# Editing an antibody Fv against a heavy-metal-associated domain protein

The target, a heavy-metal-associated domain-containing protein from an Acidobacteriota bacterium: MNRKPAVITAALLIAVSPAVGEQGKKADPAAPAAATLQLTQCALKVGGMTCSACEENVQKGLLKVDGVKSAKADAKTGEVVVKYDSKKTTPEKIVAAFNQSSTGYRAEVPKPKGQ

The starting antibody Fv: VH: QVQLQESGPGLVAPSQSLSITCTVSGFSLRYKDVNWVRQPPGKGLEWLGMIELDDDISYNSALKSRLSISKDNSKSQVFLKMNSLHTDDTARYYCARQDLFKIDYWGQGTTVTVSS VL: DIVLTQSPASLSASVGETVTITCRASGNINDRLAWYQQKQGKSPQLLVYYADKLFDGVPSRFSGSGSGTQYSLKINSLQPDDFGSYYCQHNYQVPFTFGGGTKLEIK

Backbone model:
Amino acid sequence: MNRKPAVITAALLIAVSPAVGEQGKKADPAAPAAATLQLTQCALKVGGMTCSACEENVQKGLLKVDGVKSAKADAKTGEVVVKYDSKKTTPEKIVAAFNQSSTGYRAEVPKPKGQ
Amino acid sequence: QVQLQESGPGLVAPSQSLSITCTVSGFSLRYKDVNWVRQPPGKGLEWLGMIELDDDISYNSALKSRLSISKDNSKSQVFLKMNSLHTDDTARYYCARQDLFKIDYWGQGTTVTVSS
Amino acid sequence: DIVLTQSPASLSASVGETVTITCRASGNINDRLAWYQQKQGKSPQLLVYYADKLFDGVPSRFSGSGSGTQYSLKINSLQPDDFGSYYCQHNYQVPFTFGGGTKLEIK
């Protein structure tokens, strides 16, 4: 996972390429029906974190959002790196849900570089 | 106060395995990642791997076949196992807390000597 | 894997001098670069992260700079306590490799 692509916006991966079970092998008929997990990462901006307890509260709040697997916050930069299931949610949906929560913090999706 | 402390075997014979336990306090393994790093005598730092707050694990690619990292959040412990030891695996082994963009706290390290 | 190349490998300097240590990455690491100091017989300690963010409690005579693939640690007005080894490390993508280190010795 982190092996592949803690890309700048921190990146994706799975257990993964290729399904270790096989390149060119026939699928096991008993394999779980196709619940393909598509983990990826994004960076969010969250203002107002002043201490490590604030970081934990933001992380806890993000973990309650559907599709979020993990969150890591840095108060000094205001950056929060979120790992999520891209089949369930998007960065914009995560921000919307988080901002409606009762944490008292407000997240935003940073503008793409180059506008 | 954040602390990490390693406990390991000290002396191990070649071809055997080492196991090191990192006990942490002052923070929860549910919110921070932990790195394993080693340093052979007189040499530089070598990253061995990391276990993330969500249990994802990454390894040094050259050592991956011999390494295993795990943790127990409720015991505040992180574990390193390395199989098939060589004398070249003689080093000081550290666990260290990753706080997103930085390693901000290190254990004191434990020396493992691989010798016949 | 991203390789970090530190220069110089060793450096001799006098108390009061200013020194600069460089770290070159084999690919863009987008400022995800930290600097650690290791004194003889001790664990490494964080100085700077995110290229130029000074860690709390670190004296302001330490500063980091750089972007992309080129990064530097500057130590102004060296003190006796500053002699030891210095390592850069990136955390852009796993593996989080270290530079080879720079040994700073008293002249």

The site spans a helix carrying E55, E56, Q59 and K60, strands carrying K69 to D74, E79, V81 and K83, and a loop with K76 and T77. Binder residues take the prefix H: (heavy chain) or L: (light chain), while target residues have none. Numbering is sequential along each chain.

At the start, acidic residues in CDR-H1 and CDR-H2 pair with K69, K72 and K83. CDR-H3 lies across K72 to D74, E79 and V81, and the light chain reaches K76, T77 and E79. All structures and outcomes here come from computer modelling, not from experiment.

## Round 1

What does H:I57Q/H:L100E/L:L54Q do to the starting design?

Prediction: It is a far poorer predicted binder, and the model cannot place it reliably. H:L100, in CDR-H3, normally rests against K72, A73, D74 and V81. Glutamate there would trade a hydrophobic surface for a negative charge near D74, a likely cost. The other edits may contribute, though H:I57 has no regular contact and L:L54 bonds to K76 through its backbone.

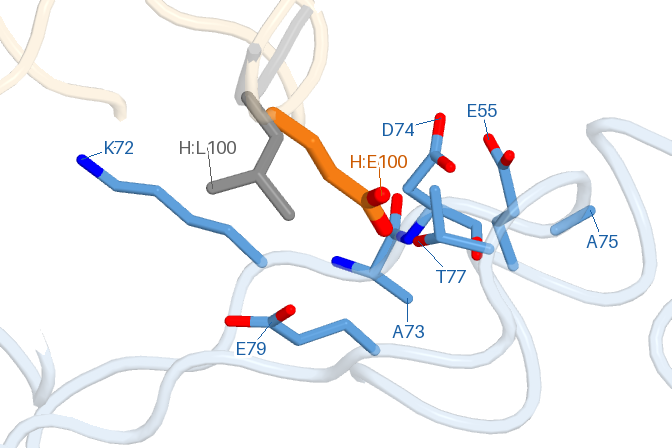
H:L100E is overlaid on the earlier pose near K72, A73 and D74, with the old side chain gray, the new one orange and target residues blue. Throughout, dashed lines are the polar contacts of just the one model drawn; the text goes by what most predictions agree on, which may be fewer bonds.

## Round 2

How does H:S58L/L:D56E, in the two CDR2 loops, fare?

Prediction: It underperforms the starting design in silico. Neither serine nor leucine at H:58 holds a contact, and the faint touch of L:D56 on K76 disappears with glutamate. The pose moves, but these contacts do little to explain the decline.

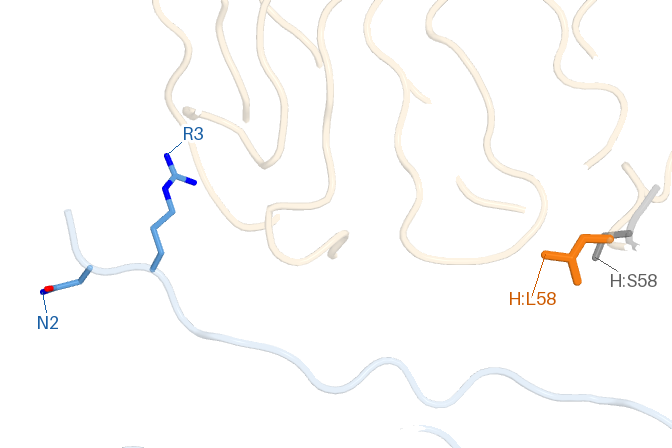
H:S58L is shown with target N2 and R3.

## Round 3

What follows from the light-chain pair L:R32L/L:Y92W?

Prediction: The pair is predicted to destabilize the complex severely, leaving no dependable pose. Leucine cannot keep the salt bridge from L:R32, in CDR-L1, to E79. L:Y92 only grazes I8, so the lost charge is the more obvious suspect, although the bulkier tryptophan may also matter.

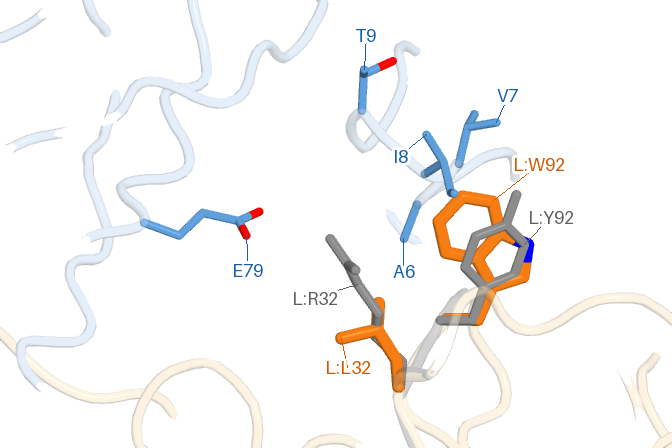
L:R32L/L:Y92W is overlaid on the earlier pose with I8 and E79.

## Round 4

What happens with H:Y31L/H:F101Y, in CDR-H1 and CDR-H3?

Prediction: This variant is predicted to bind better and becomes the best design so far. H:L31 keeps the tyrosine's packing on E56 and K60 and adds a backbone hydrogen bond to Q59. H:Y101 still lies against D74 and E79, and its hydroxyl offers E79 a hydrogen bond.

As the pose adjusts, L:Y49 settles against D74 and H:D54 stops packing on K69. Adding polar bonds while preserving most of the packing plausibly helps, but neither edit can take sole credit.

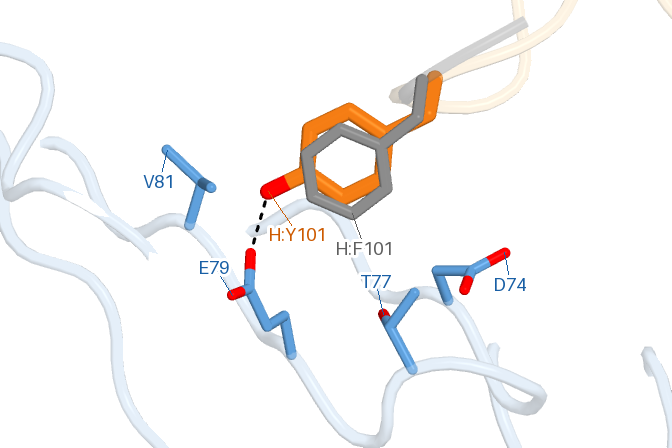
H:F101Y is shown with D74, T77, E79 and V81.

## Round 5

How does H:D33L/H:E52Y compare with the round 4 design?

Prediction: It is predicted to bind much worse, with no trustworthy placement. H:D33 in CDR-H1 and H:E52 in CDR-H2 both form salt bridges with K72, and H:E52 also reaches K83. Uncharged replacements probably leave these lysines short of partners.

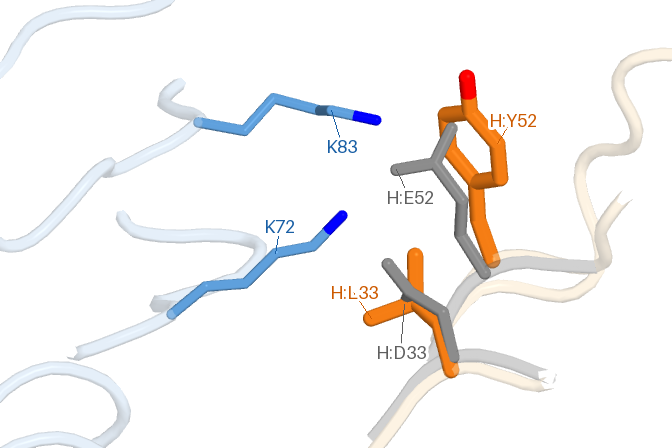
H:D33L/H:E52Y is overlaid on the earlier pose beside K72 and K83.

## Round 6

What is the effect of H:E52M/L:Y49T?

Prediction: The variant underperforms badly in silico. Methionine gives up both salt bridges and merely brushes K72. The framework residue L:Y49 hydrogen-bonds to D74 and packs against D74 and K76, while the shorter threonine keeps none of this.

In the altered pose, L:Y50 also loses its hydrogen bond to E79. Added packing of H:L100 on D74 apparently cannot offset losses on both chains.

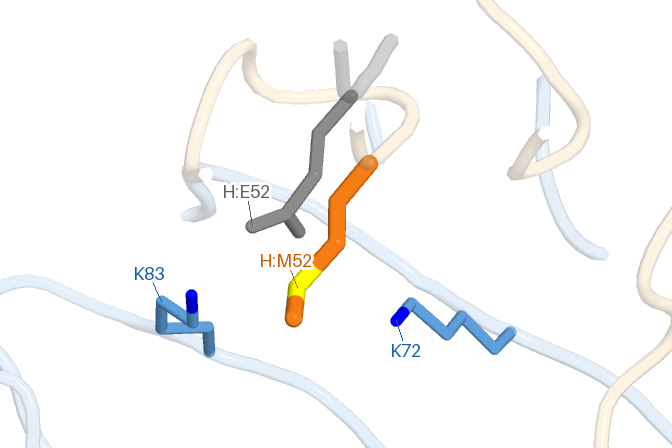
H:E52M is shown with K72 and K83.

## Round 7

Where does H:K32Y/H:E52Q lead?

Prediction: It gives a much poorer predicted binder. Glutamine has glutamate's shape without its charge, and one hydrogen bond to K83 replaces two salt bridges. H:32 exchanges a hydrogen bond to Q59 for packing on K72.

H:L31 and H:D99 also pick up contacts with K72, but H:L31 lets go of E56, Q59 and K60. Losing the helix may add to the cost of the missing charge.

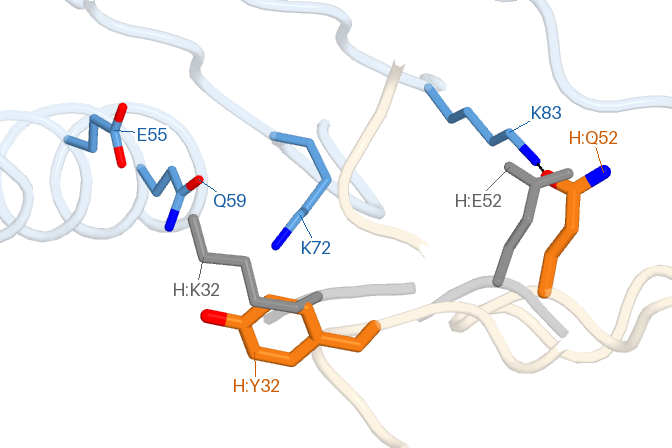
H:K32Y/H:E52Q is shown with E55, Q59, K72 and K83.

## Round 8

What comes of H:L53Q/H:D56E/L:Q93E?

Prediction: It outperforms the round 4 design in silico and is carried forward as the best design so far. In CDR-H2, H:Q53 preserves the leucine's packing on S70 and K72 and adds a hydrogen bond to the A71 backbone. An amide is well suited to a strand's exposed backbone groups. H:D33 also gains packing on K72 as the pose changes.

H:E56 loses the aspartate's salt bridge and only skims K83, and L:93 has no lasting contact either way. H:Q53 is thus the likeliest contributor, though it is not tested alone.

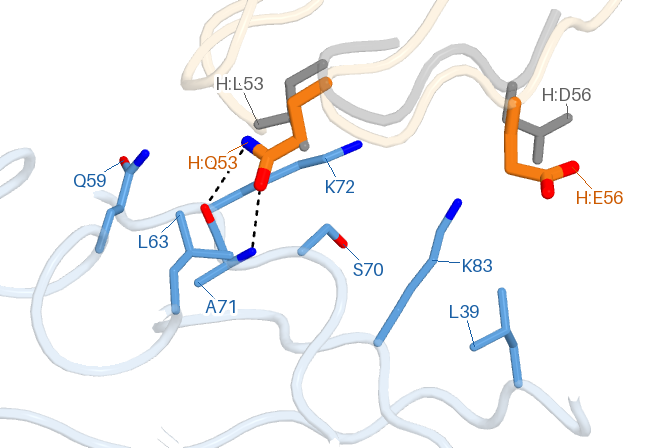
H:L53Q/H:D56E is shown with S70, A71, K72 and K83.

## Round 9

How does the round 8 design respond to H:Y101G/L:Y49F?

Prediction: The edits are predicted to destabilize the complex greatly. Glycine removes the ring and hydroxyl that meet D74 and E79. L:F49 keeps K76 but no longer bonds to or packs on D74. Two tyrosines thus leave D74 together, which probably explains much of the drop. Elsewhere, H:K32 loses Q59 and H:D33 loses its packing on K72.

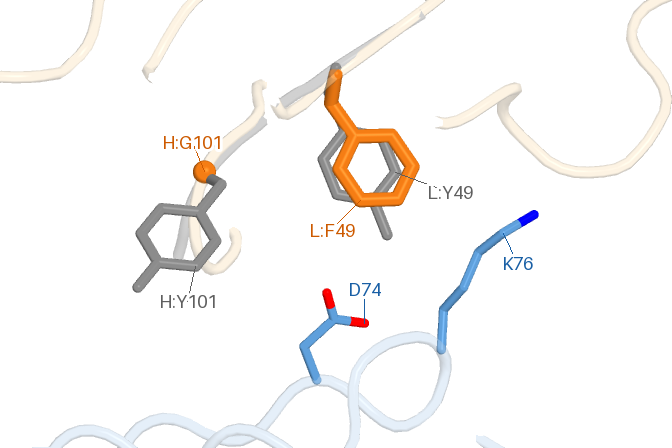
H:Y101G/L:Y49F is shown with D74 and K76, the old binder overlaid on the new pose.

## Round 10

What does H:Q53F/H:Y101W/L:L54G bring?

Prediction: The variant is predicted to bind far worse, and its pose is uncertain. Phenylalanine's side chain cannot hydrogen-bond to A71, and tryptophan may be too large for the spot by D74 and E79. L:L54 has only marginal contact with K76, but glycine could loosen CDR-L2. These possibilities cannot be separated.

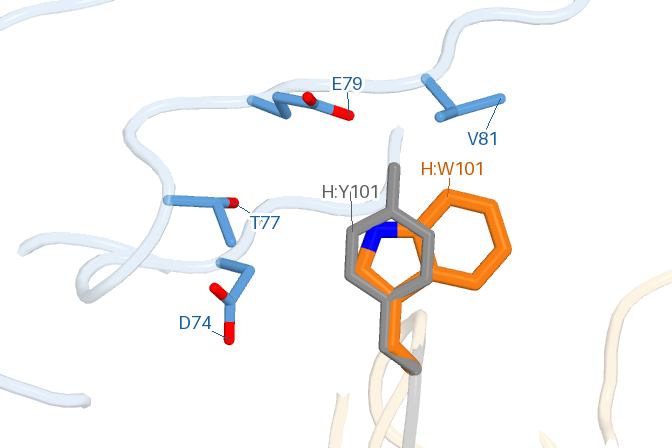
H:Y101W is overlaid on the earlier pose with D74, T77, E79 and V81.

## Round 11

What is the result of H:D99T/L:N30D?

Prediction: Predicted binding is essentially unchanged, so the round 8 design stays. Threonine removes a negative charge close to E55, and L:D30 just grazes P5. H:L100 gains packing on D74 and E79, while H:K32 loses Q59 and H:D33 stops packing on K72. The gains and losses may simply cancel.

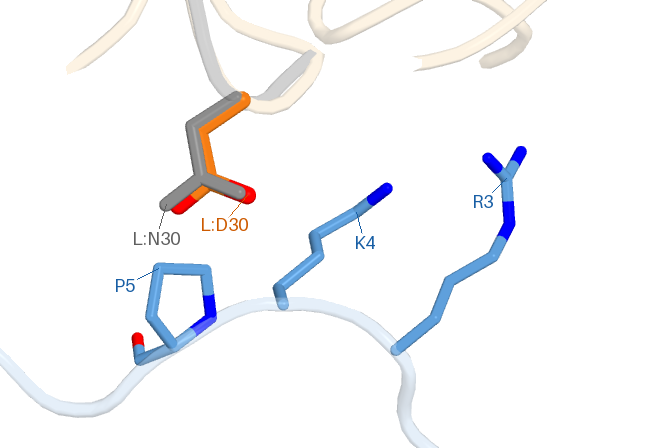
L:N30D is shown with R3, K4 and P5, the old binder overlaid on the new pose.

## Round 12

How does H:D33Q/H:D54T/L:Y50R turn out?

Prediction: It underperforms sharply in silico and finds no reliable pose. The heavy-chain edits remove the charges that pair H:D33 with K72 and H:D54 with K83, while arginine replaces a ring that rests on T77. As in round 5, neutralizing acids that face the lysines is a plausible cause.

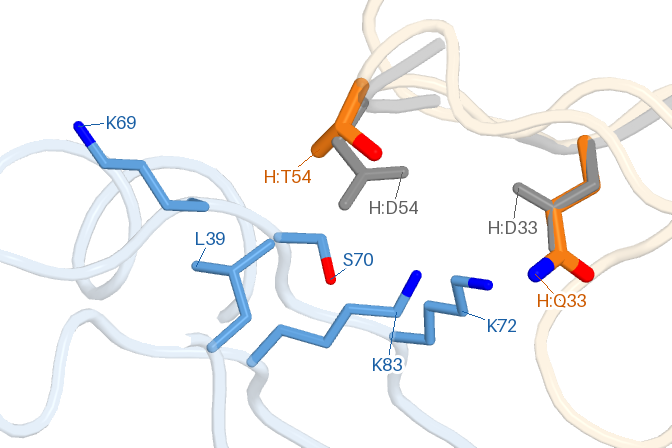
H:D33Q/H:D54T is overlaid on the earlier pose with S70, K72 and K83.

## Round 13

What about H:K32R/L:D31K, in the two CDR1 loops?

Prediction: It performs about equally in silico and is not kept. H:R32 trades the hydrogen bond to Q59 for one to S52 and salt bridges with E55 and E56. L:31 stays out of regular contact. Packing grows at D74, T77 and K83 but shrinks at K72 and K76. New salt bridges do not guarantee a gain, perhaps because exposed charges are already well served by water.

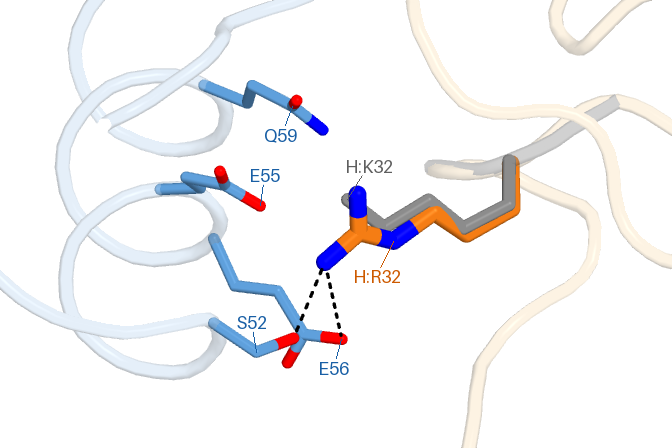
H:K32R is shown with S52, E55, E56 and Q59, the old binder overlaid on the new pose.

## Round 14

What does the model make of H:E52D/H:D99K/H:L100W?

Prediction: This is a far poorer predicted binder, with no convincing placement. H:D52 keeps the charge but may be too short to span K72 and K83. Tryptophan may crowd the leucine's seat on K72, A73 and V81. Lysine at H:99 could in principle complement E55, but its own effect is hidden.

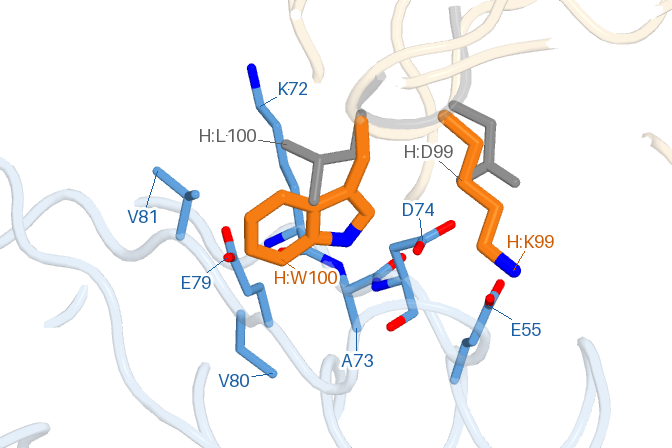
H:D99K/H:L100W is overlaid on the earlier pose with E55, K72, A73 and V81.

## Round 15

What is the outcome of H:E56D/H:Y101F/L:N30D?

Prediction: The variant is predicted to bind about as well as the round 8 design, which is retained. H:D56 restores the salt bridge with K83, and L:D30 makes no lasting contact. H:F101 loses the hydrogen bond to E79 but packs on D74, T77 and E79. The ring appears to matter more than its hydroxyl, although the restored bridge could mask a loss.

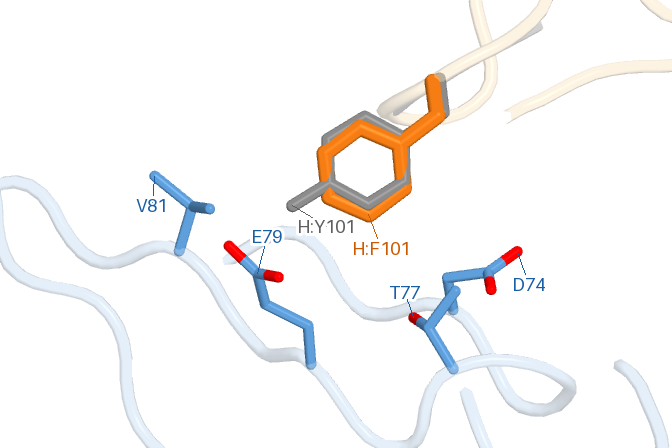
H:Y101F is shown with D74, T77, E79 and V81.

## The final design

The best overall is the round 8 design, carrying H:Y31L/H:L53Q/H:D56E/H:F101Y/L:Q93E. It is predicted to bind far better than the start, with a confidently modelled interface.

Its sequence: VH: QVQLQESGPGLVAPSQSLSITCTVSGFSLRLKDVNWVRQPPGKGLEWLGMIEQDDEISYNSALKSRLSISKDNSKSQVFLKMNSLHTDDTARYYCARQDLYKIDYWGQGTTVTVSS VL: DIVLTQSPASLSASVGETVTITCRASGNINDRLAWYQQKQGKSPQLLVYYADKLFDGVPSRFSGSGSGTQYSLKINSLQPDDFGSYYCQHNYEVPFTFGGGTKLEIK

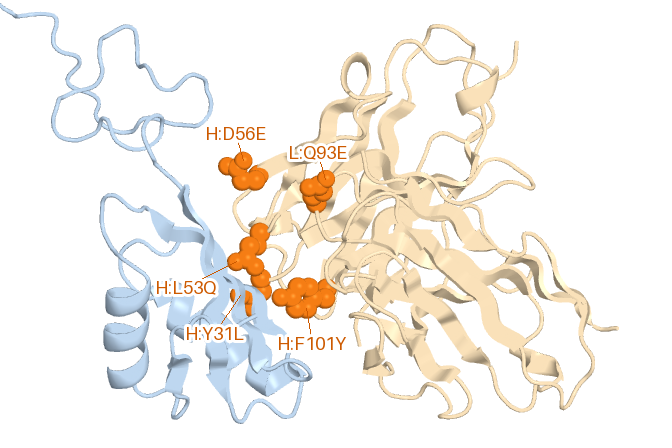
The whole final complex shows the target in pale blue, the binder in pale orange and the side chains that differ from the start as orange spheres.

## What this target wants

Every round combines edits, so lessons about single positions are inferences. The predictions favor acidic partners for K72 and K83: aspartate at H:33 and H:54, and glutamate at H:52, where every replacement belongs to a much poorer predicted binder. They also favor side chains that pack while allowing a hydrogen bond, with leucine at H:31 on the helix and glutamine at H:53 beside A71.

Along the strands toward D74 and E79, the predictions favor leucine at H:100, tyrosine or phenylalanine at H:101, and tyrosine at L:49. H:K102 supplies a positive partner for D74, and L:Y50 covers T77.

They argue against neutralizing the acids at H:33, H:52 and H:54, replacing L:R32 with a hydrophobic residue, placing an acid at H:100, removing the ring at H:101, or putting tryptophan at either of those CDR-H3 positions. Arginine at H:32 and threonine at H:99 appear tolerated, but bring no predicted gain in the combinations tried.